# A minibinder for ribosome-binding factor A

Target, ribosome-binding factor A from Chitinophagia: MEENKRQKQVGQLIAEEMSDIFQKEGINIIEGGMVSISKVMVTPDLLEARVYLSFFKIKNATDLLHKITDRTGEWRKALGSRVKNQLRRIPNLTFYEDDTLDHVEKMNDIFKKIEEERISREALKENTGE

Starting binder, 71 residues: SFVKRMLKKARKERKKAIEFLRSGETDEEEALEILTKALNAYFQVKNNGDEEEKEEAIELFRDVLEALFGN

In silico complex, binder last:
Amino acid sequence: MEENKRQKQVGQLIAEEMSDIFQKEGINIIEGGMVSISKVMVTPDLLEARVYLSFFKIKNATDLLHKITDRTGEWRKALGSRVKNQLRRIPNLTFYEDDTLDHVEKMNDIFKKIEEERISREALKENTGE
Amino acid sequence: SFVKRMLKKARKERKKAIEFLRSGETDEEEALEILTKALNAYFQVKNNGDEEEKEEAIELFRDVLEALFGN
Repeated sequence: MEENKRQKQVGQLIAEEMSDIFQKEGINIIEGGMVSISKVMVTPDLLEARVYLSFFKIKNATDLLHKITDRTGEWRKALGSRVKNQLRRIPNLTFYEDDTLDHVEKMNDIFKKIEEERISREALKENTGE
Repeated sequence: SFVKRMLKKARKERKKAIEFLRSGETDEEEALEILTKALNAYFQVKNNGDEEEKEEAIELFRDVLEALFGN
């Protein structure tokens, strides 16, 4: 089912503002890895926002998701102060892991290509550099 | 628009990544900061942009990765 225009606008706003909040709190770079907001889905009544998180190089993503979720009140308060002039009601936030294969595979493919190029360049250098 | 703002952010991070490479900087925390901001912008364009916008976002993000990690 396609989201209506208002749901998309609210979701985009929340995605942008929550990403800035995470950056200021250092959540986007944590435990030697990265956390990013991949999408935000808002319910038709605009009262709930489902925030999907992608984790990269995080050993225990479930534990980190719980830590982020435990601070939901803090995130909602920060969001509210940023968007109160744009939204009549601040939606409740719920956080989910976004483990879709498409995002992970694209990142892994890019990293693999870069690493393969580096290894090949070093091997060629060894063979020709004496 | 939202997608245009995200593309602008992605271009900014690409510029930072190239300057990071040219300067010879090795600060891992700074590199990760550039990467996470670029990745976030990429996700938003991927999920909300048209095909031309998505293609630009892919190219911008590839440039960031190559500048930061592609020696």

The binder has three helices. Helix 1 meets target Gln12 and Glu16. Helix 2 runs from the target's Asn28–Ile29 loop across strand residues Met34, Ser36, Ser38, Ser54 and Phe56. Helix 3 rests against Met107, Ile110 and Phe111 on a target helix.

All structures and binding outcomes here are computed predictions, with no experiments behind them. Each trial alters the current lead, initially the starting binder.

## Helix 1 and the target's strands

Trial 1. Does F2K/Y42I leave binding intact?

Prediction: No, it severely impairs binding. Binder Phe2 lies against target Gln12, while binder Tyr42 only grazes target Lys106. Losing both aromatic rings may cost packing, but the variant cannot be placed reliably, so the cause remains uncertain.

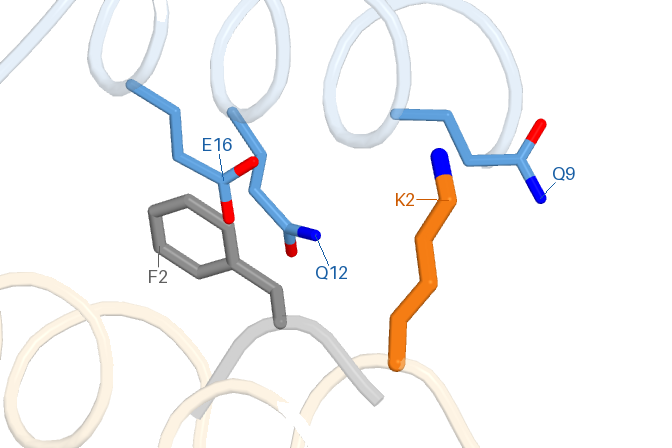
F2K near target Gln9, Gln12 and Glu16, with the old side chain gray, the new one orange and target residues blue. Here and below, any dashes link polar atoms that lie close in one sampled model; the text follows the consensus of the predictions, so the two can differ.

Trial 2. With Q44K/N71L, would the binder hold the target more firmly?

Prediction: No, less firmly. Binder Gln44 hydrogen-bonds to the backbone of target Ile37, and the binder's terminal Asn71 brushes target Arg118 and Arg121. Lysine may be a poor substitute for the neutral amide, though no dependable complex emerges to show it.

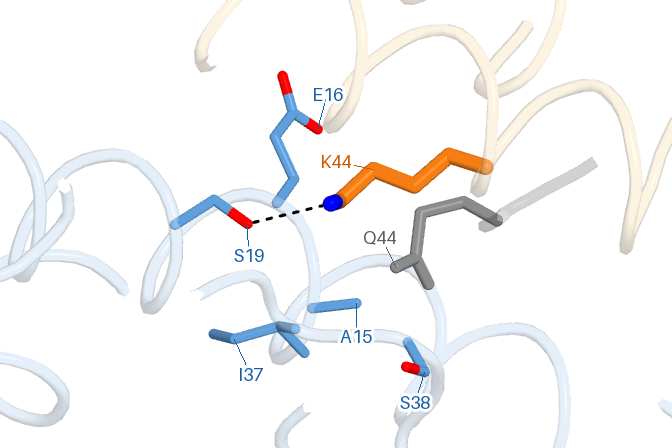
Q44K beside target Ala15, Glu16, Ser19, Ile37 and Ser38.

Trial 3. Could R5M/K9Q boost affinity?

Prediction: No, it likely reduces binding. Arg5 and Lys9, one turn apart on binder helix 1, both form salt bridges with target Glu16. Neutral replacements cannot supply that charge pairing, which may be why the variant finds no convincing position.

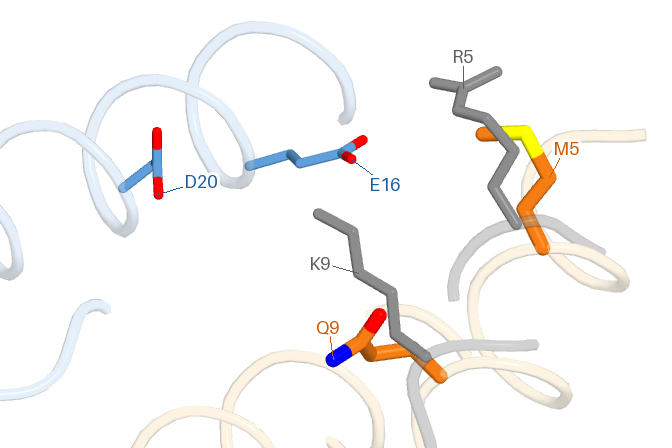
R5M/K9Q with target Glu16 and Asp20.

Trial 4. Is the F43H/Q44Y variant a stronger binder?

Prediction: No, it is weaker. Binder Phe43 covers target Ser36, Ser38, Ser54, Phe56 and His103. Histidine offers a smaller, more polar ring, while tyrosine replaces the amide bonded to target Ile37. Either could hurt, and the new arrangement is too uncertain to tell.

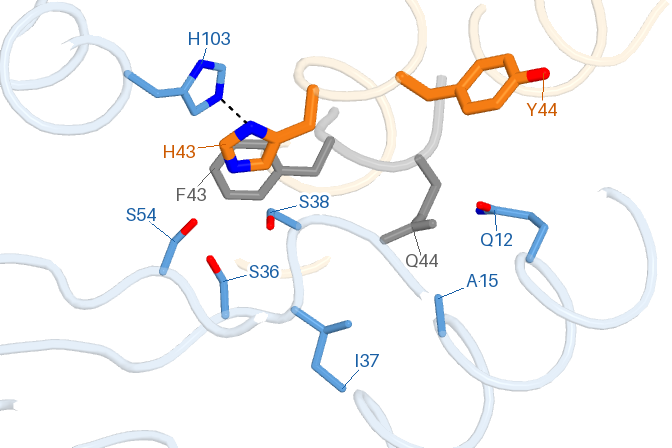
F43H/Q44Y among target Ser36, Ile37, Ser38, Ser54 and His103.

## Helix 2 and the flanking contacts

Trial 5. Imagine the current lead carrying T36W/K54L. How would its affinity compare?

Prediction: Much higher, and this variant becomes the current lead. Binder Thr36 hydrogen-bonds to target Asn28 and touches Ile29 and Met34. Tryptophan spreads across target Ser19, Gln23, Asn28 and Met34 and bonds to the backbone of Val35. Its indole suits such a spot, combining a broad face with a hydrogen-bond donor.

Nearby, binder Glu33 gains a bond to target Gln23, and binder Asn40 switches from target Ser19 to Ser36. Binder Lys37 loses its packing against target Gln23, and binder Gln44 its bond to target Ile37. Position 54 on helix 3 makes no lasting contact either way, so tryptophan is the likelier cause, although it is not tested alone.

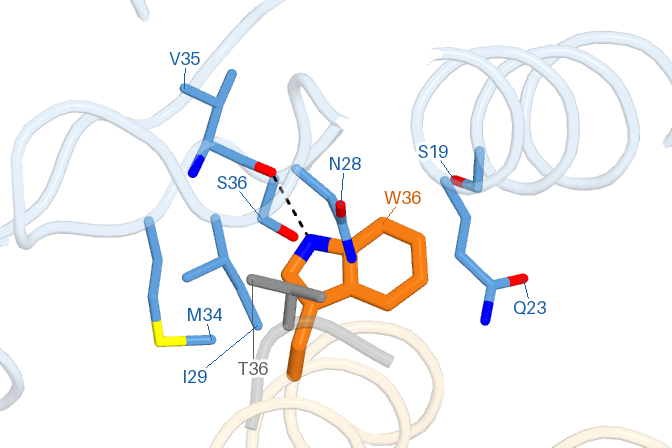
T36W among target Ser19, Gln23, Asn28, Met34 and Val35.

Trial 6. Does F2Q/F69V damage the interface?

Prediction: Yes, binding likely suffers. Binder Gln2 stays against target Gln12 and adds a bond to its backbone. On helix 3, valine meets target Ile110 where phenylalanine reached Ile114. Binder Leu39 also loses target Met107, and binder Asn40 returns to target Ser19. The added bond apparently does not repay the lost hydrophobic surface.

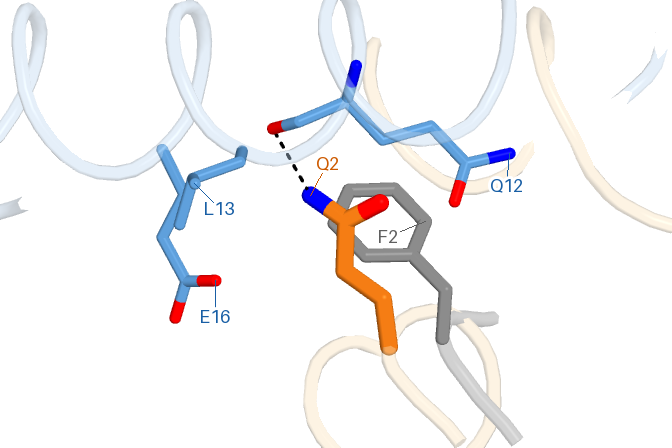
F2Q beside target Gln12, Leu13 and Glu16.

Trial 7. Does binding survive F2L/L35Y intact?

Prediction: No, it is greatly impaired. Binder Leu2 still touches target Gln12, and binder Tyr35 keeps target Met34 while adding Phe56. However, the binder shifts: its Leu39 loses target Phe56 and Met107, and its Glu33 loses target Ile29, although its Gln44 gains a bond to the target's Gln12 backbone. The bulkier tyrosine may be displacing helix 2.

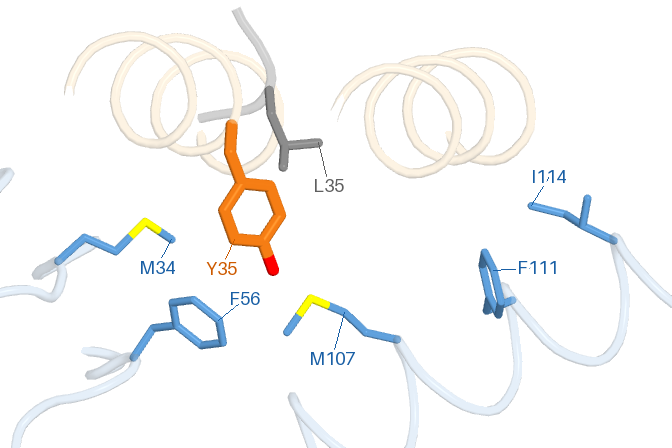
L35Y with target Met34, Phe56, Met107, Phe111 and Ile114.

Trial 8. Would E33Y/L35P give the binder a firmer hold?

Prediction: No, a far looser one. Binder Glu33 hydrogen-bonds to target Gln23 and Asn28, and binder Leu35 rests on target Met34. The variant has no trustworthy placement. Proline lacks the backbone NH that a helix relies on, so distortion of helix 2 is plausible.

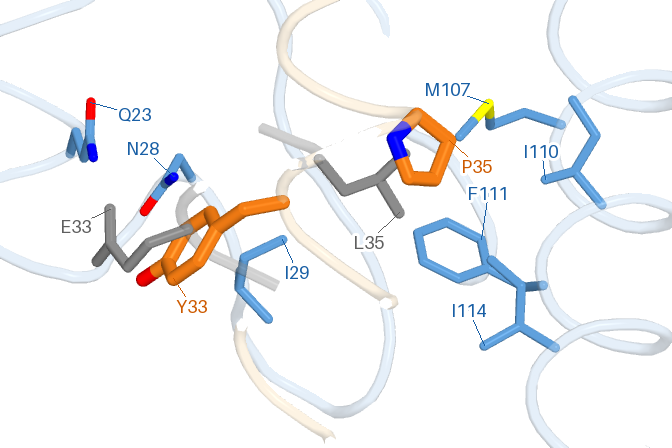
E33Y/L35P with target Gln23, Asn28, Ile29, Met107 and Phe111.

## Helix 3 and the binder's tail

Trial 9. Could K46S/F61R strengthen binding?

Prediction: No, binding likely stays level, and the current lead is kept. Binder position 46 only skims target His103 as either lysine or serine. Binder Phe61 packs against target Met107 and Ile110, whereas arginine merely brushes Lys106 and Ile110. Binder Leu39 also loses target Phe56. The contacts do not explain why these losses are tolerated.

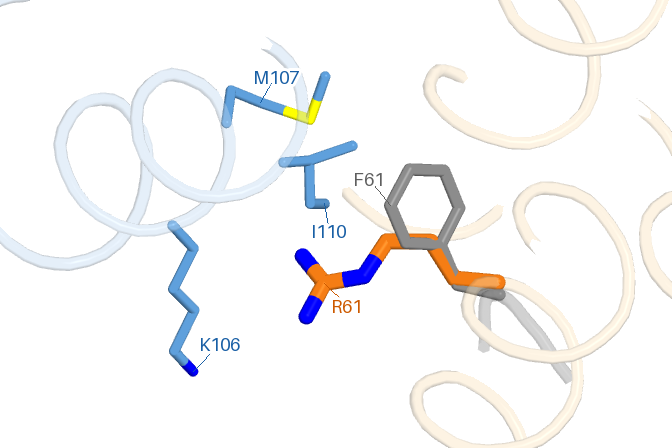
F61R beside target Lys106, Met107 and Ile110.

Trial 10. Does F2G/G70Y make a stronger binder?

Prediction: No, a weaker one. In the binder's tail, Tyr70 gains contacts that glycine lacks, touching target Ile114, Glu117, Arg118 and Arg121 and bonding to Arg121 and the Glu117 backbone. Binder Gln44 adds a bond to the target's Gln12 backbone, and binder Lys46 a salt bridge to target Asp102. Yet binder Gly2 hardly reaches target Gln12. Losing that ring, along with glycine's poor fit in helices, may outweigh the gains.

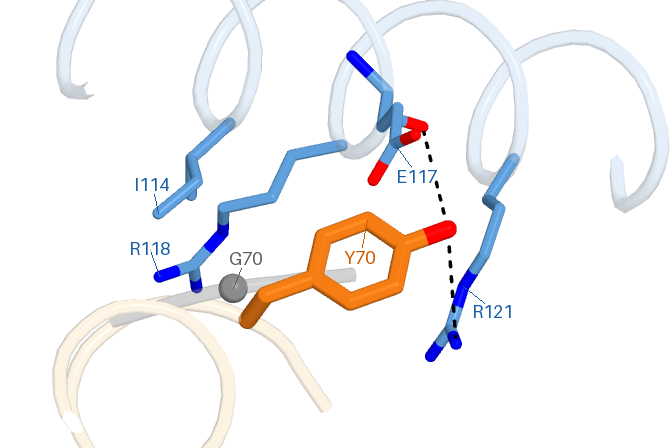
G70Y near target Ile114, Glu117, Arg118 and Arg121, with the old binder laid onto the new pose.

## Around the target's Asn28–Ile29 loop

Trial 11. Suppose the current lead changes only by W36N/F69Y. How would its affinity compare?

Prediction: It would be lower. Binder Asn36 keeps the backbone bond to target Val35 and bonds to Asn28 and Ser36, but lacks tryptophan's reach to Ser19 and Gln23. Target Gln23 loses its bond with binder Glu33 and regains contact with binder Lys37. Binder Tyr69 meets target Ile114 just as phenylalanine does, suggesting that coverage at position 36 matters more than extra hydrogen bonds.

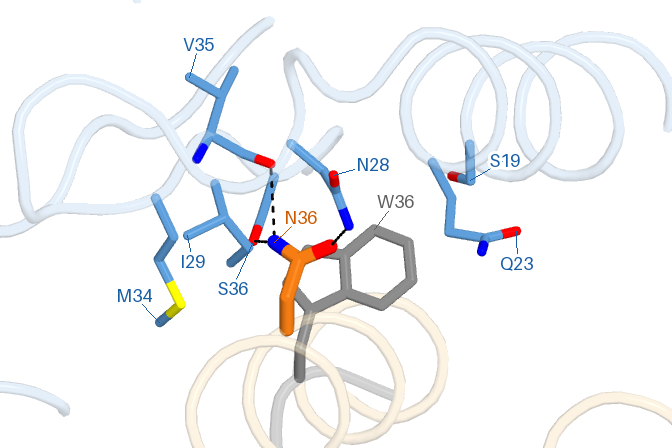
W36N among target Ser19, Gln23, Asn28, Val35 and Ser36.

Trial 12. Does E29K/E33M harm the interface?

Prediction: No, it likely benefits binding, and the variant becomes the current lead. Binder Met33 gives up glutamate's bonds to target Gln23 and Asn28 and lies against Gln23 and Ile29. Binder Lys29 just reaches target Ile29, where glutamate has no steady contact, and binder Phe61 loses target Ile110. Methionine may be easier to bury here than a carboxylate, but the pair also removes two negative charges and adds a positive one, so the credit cannot be divided.

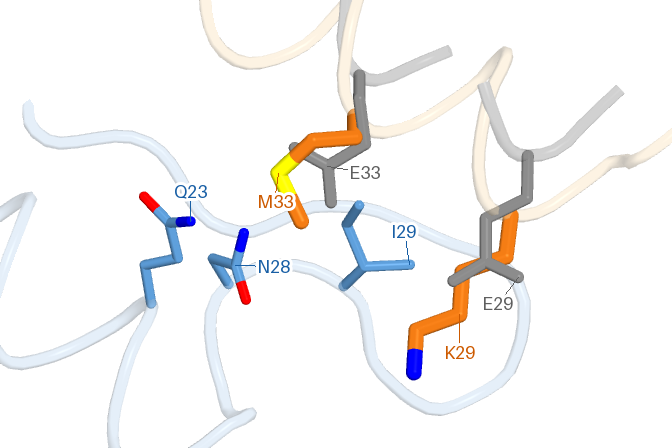
E29K/E33M beside target Gln23, Asn28 and Ile29.

Trial 13. Does L32F/F69Q leave binding intact?

Prediction: No, it impairs binding. Binder Phe32 keeps leucine's contact with target Ile29 and adds Met34. Binder Gln69 meets target Lys113, replacing phenylalanine's light touch on Ile114 and Arg118. These contacts offer no clear reason for the decline.

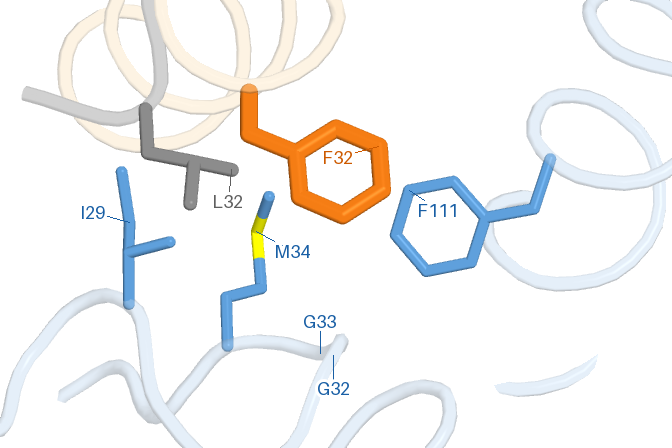
L32F near target Ile29, Gly32, Gly33, Met34 and Phe111.

## The serine-rich surface and its borders

Trial 14. Would a binder with K37R/N40L grip more firmly?

Prediction: No, much less firmly. Binder Arg37 loses lysine's faint contact with target Gln23. Binder Leu40 rests against target Ser19 but cannot make asparagine's hydrogen bond to target Ser36. Placing a nonpolar group among these hydroxyls seems the likelier problem.

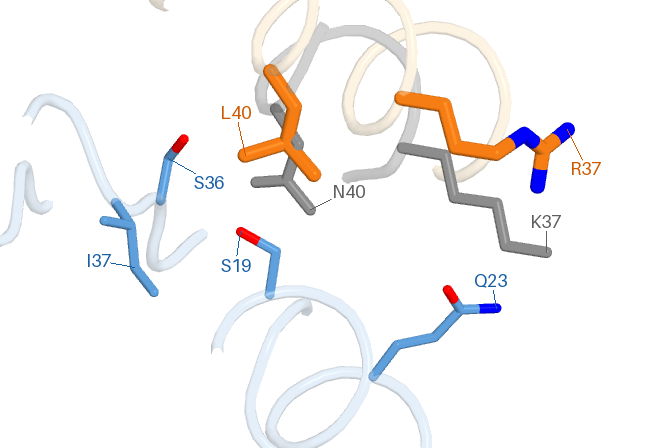
K37R/N40L with target Ser19, Gln23, Ser36 and Ile37.

Trial 15. Could R5A/K46Q raise affinity?

Prediction: No, it likely lowers it. Binder Gln46 packs against and hydrogen-bonds to target His103, which lysine only grazes. Alanine at binder position 5, however, gives up the salt bridge to target Glu16, and that loss probably outweighs the new bond.

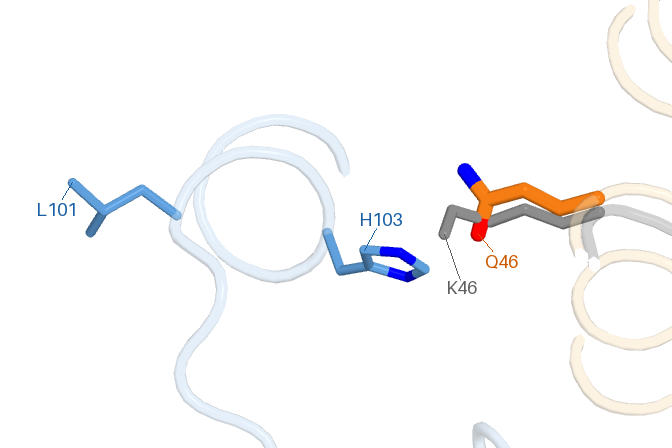
K46Q beside target Leu101 and His103.

Trial 16. Is the Y42R/I58L variant a stronger binder?

Prediction: No, it binds about as well, and the current lead stays. Binder Arg42 trades tyrosine's packing against target Met107 for a glancing contact with His103. On helix 3, Leu58 loses isoleucine's slight touch on target Lys106. Both positions appear peripheral enough to accept these substitutions.

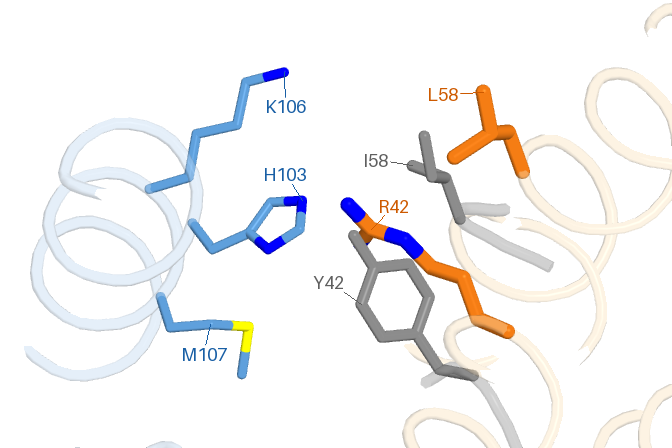
Y42R/I58L with target His103, Lys106 and Met107.

Trial 17. Picture the current lead with L35V/F43R. How would its affinity compare?

Prediction: It would be far lower. Binder Val35 keeps target Met34 and adds Met107. Binder Arg43 hydrogen-bonds to target Ser36, Ser38 and Ser54, the residues that phenylalanine covers. Those bonds may not repay the cost of burying a charge, and valine's weaker preference for helices could also contribute.

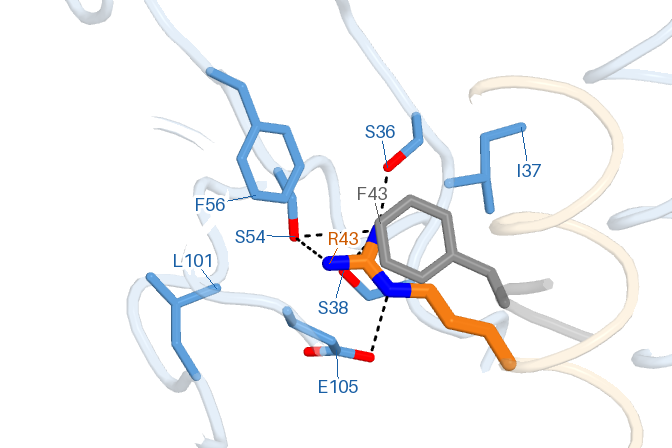
F43R among target Ser36, Ser38, Ser54 and Phe56.

Trial 18. Does Y42E/Q44K damage the interface?

Prediction: Yes, binding likely suffers badly. Binder Tyr42 lies against target Met107, and binder Gln44 now only skirts target Ala15 and Ile37. No reliable arrangement emerges for the variant. Q44K also accompanies a predicted decline in trial 2, which makes lysine suspect, but glutamate near the target's methionine could hurt too.

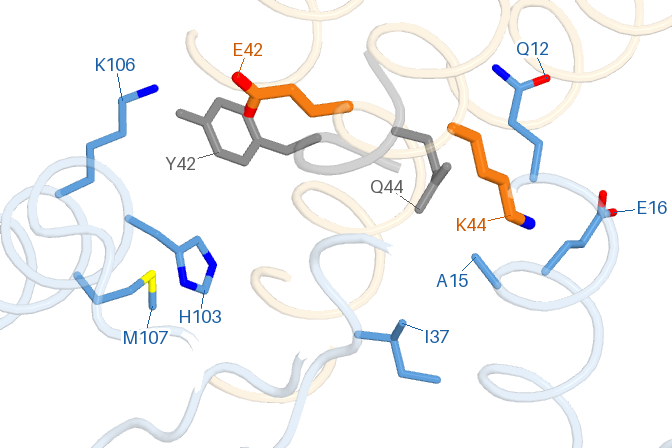
Y42E/Q44K with target Ala15, Ile37, His103, Lys106 and Met107.

Trial 19. Is binding preserved with R5H/W36Y?

Prediction: No, it is severely impaired. Binder His5 replaces the salt bridge to target Glu16 with a hydrogen bond. Binder Tyr36 touches target Asn28, Met34 and Ser36 and bonds to the Ser19 backbone, but loses Gln23 and the Val35 bond. Binder Phe43 also loses target Ser54. Weaker charge pairing and a differently shaped ring may both matter.

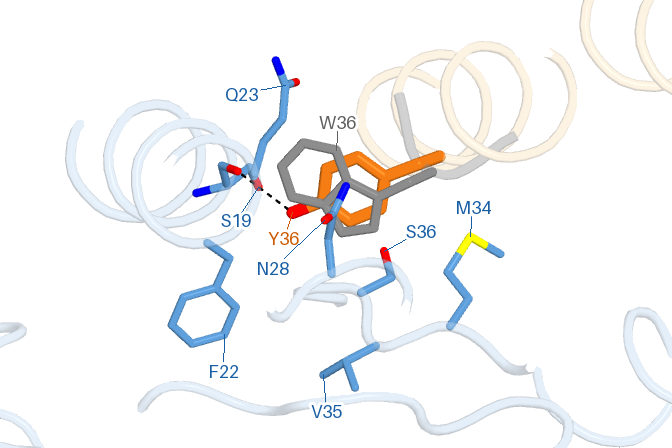
W36Y among target Ser19, Gln23, Asn28, Met34, Val35 and Ser36.

## The whole interface

The best design comes from trial 12, carries E29K/E33M/T36W/K54L and is predicted to bind far better than the start: SFVKRMLKKARKERKKAIEFLRSGETDEKEALMILWKALNAYFQVKNNGDEEELEEAIELFRDVLEALFGN

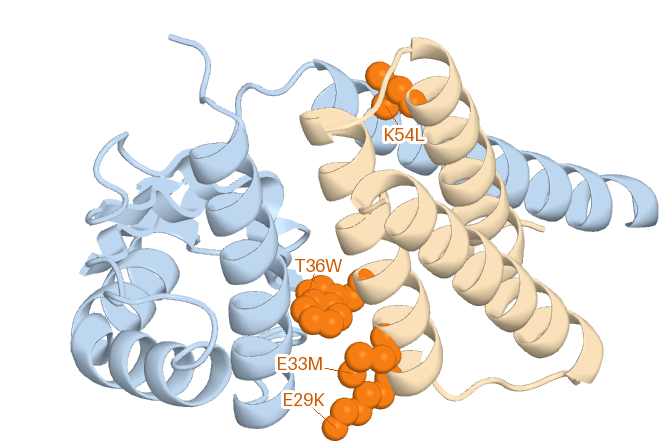
The final complex, with the target pale blue, the binder pale orange and side chains that differ from the start as orange spheres.

Because substitutions come in pairs, each position's preference is an inference. The predictions favor an interface centered on binder helix 2, with tryptophan at 36 reaching the target's Val35 backbone, a polar amide at 40 bonding to target Ser36, and phenylalanine at 43 covering the strand serines. Around these they favor nonpolar side chains: binder Leu32 and Met33 against target Ile29, binder Leu35 against target Met34, and binder Leu39 against target Phe56 and Met107.

On helix 1, they favor phenylalanine at 2 beside target Gln12 and positive charges at 5 and 9 facing target Glu16. Helix 3 adds hydrophobic contact through Phe61 and Leu65, although position 61, like 42, appears to tolerate arginine.

The predictions argue against smaller residues at binder positions 2 and 36, proline or tyrosine at 35, leucine at 40, histidine or arginine at 43, and lysine at 44. They also discourage gaining hydrogen bonds at the expense of central aromatic packing or the salt bridges to target Glu16.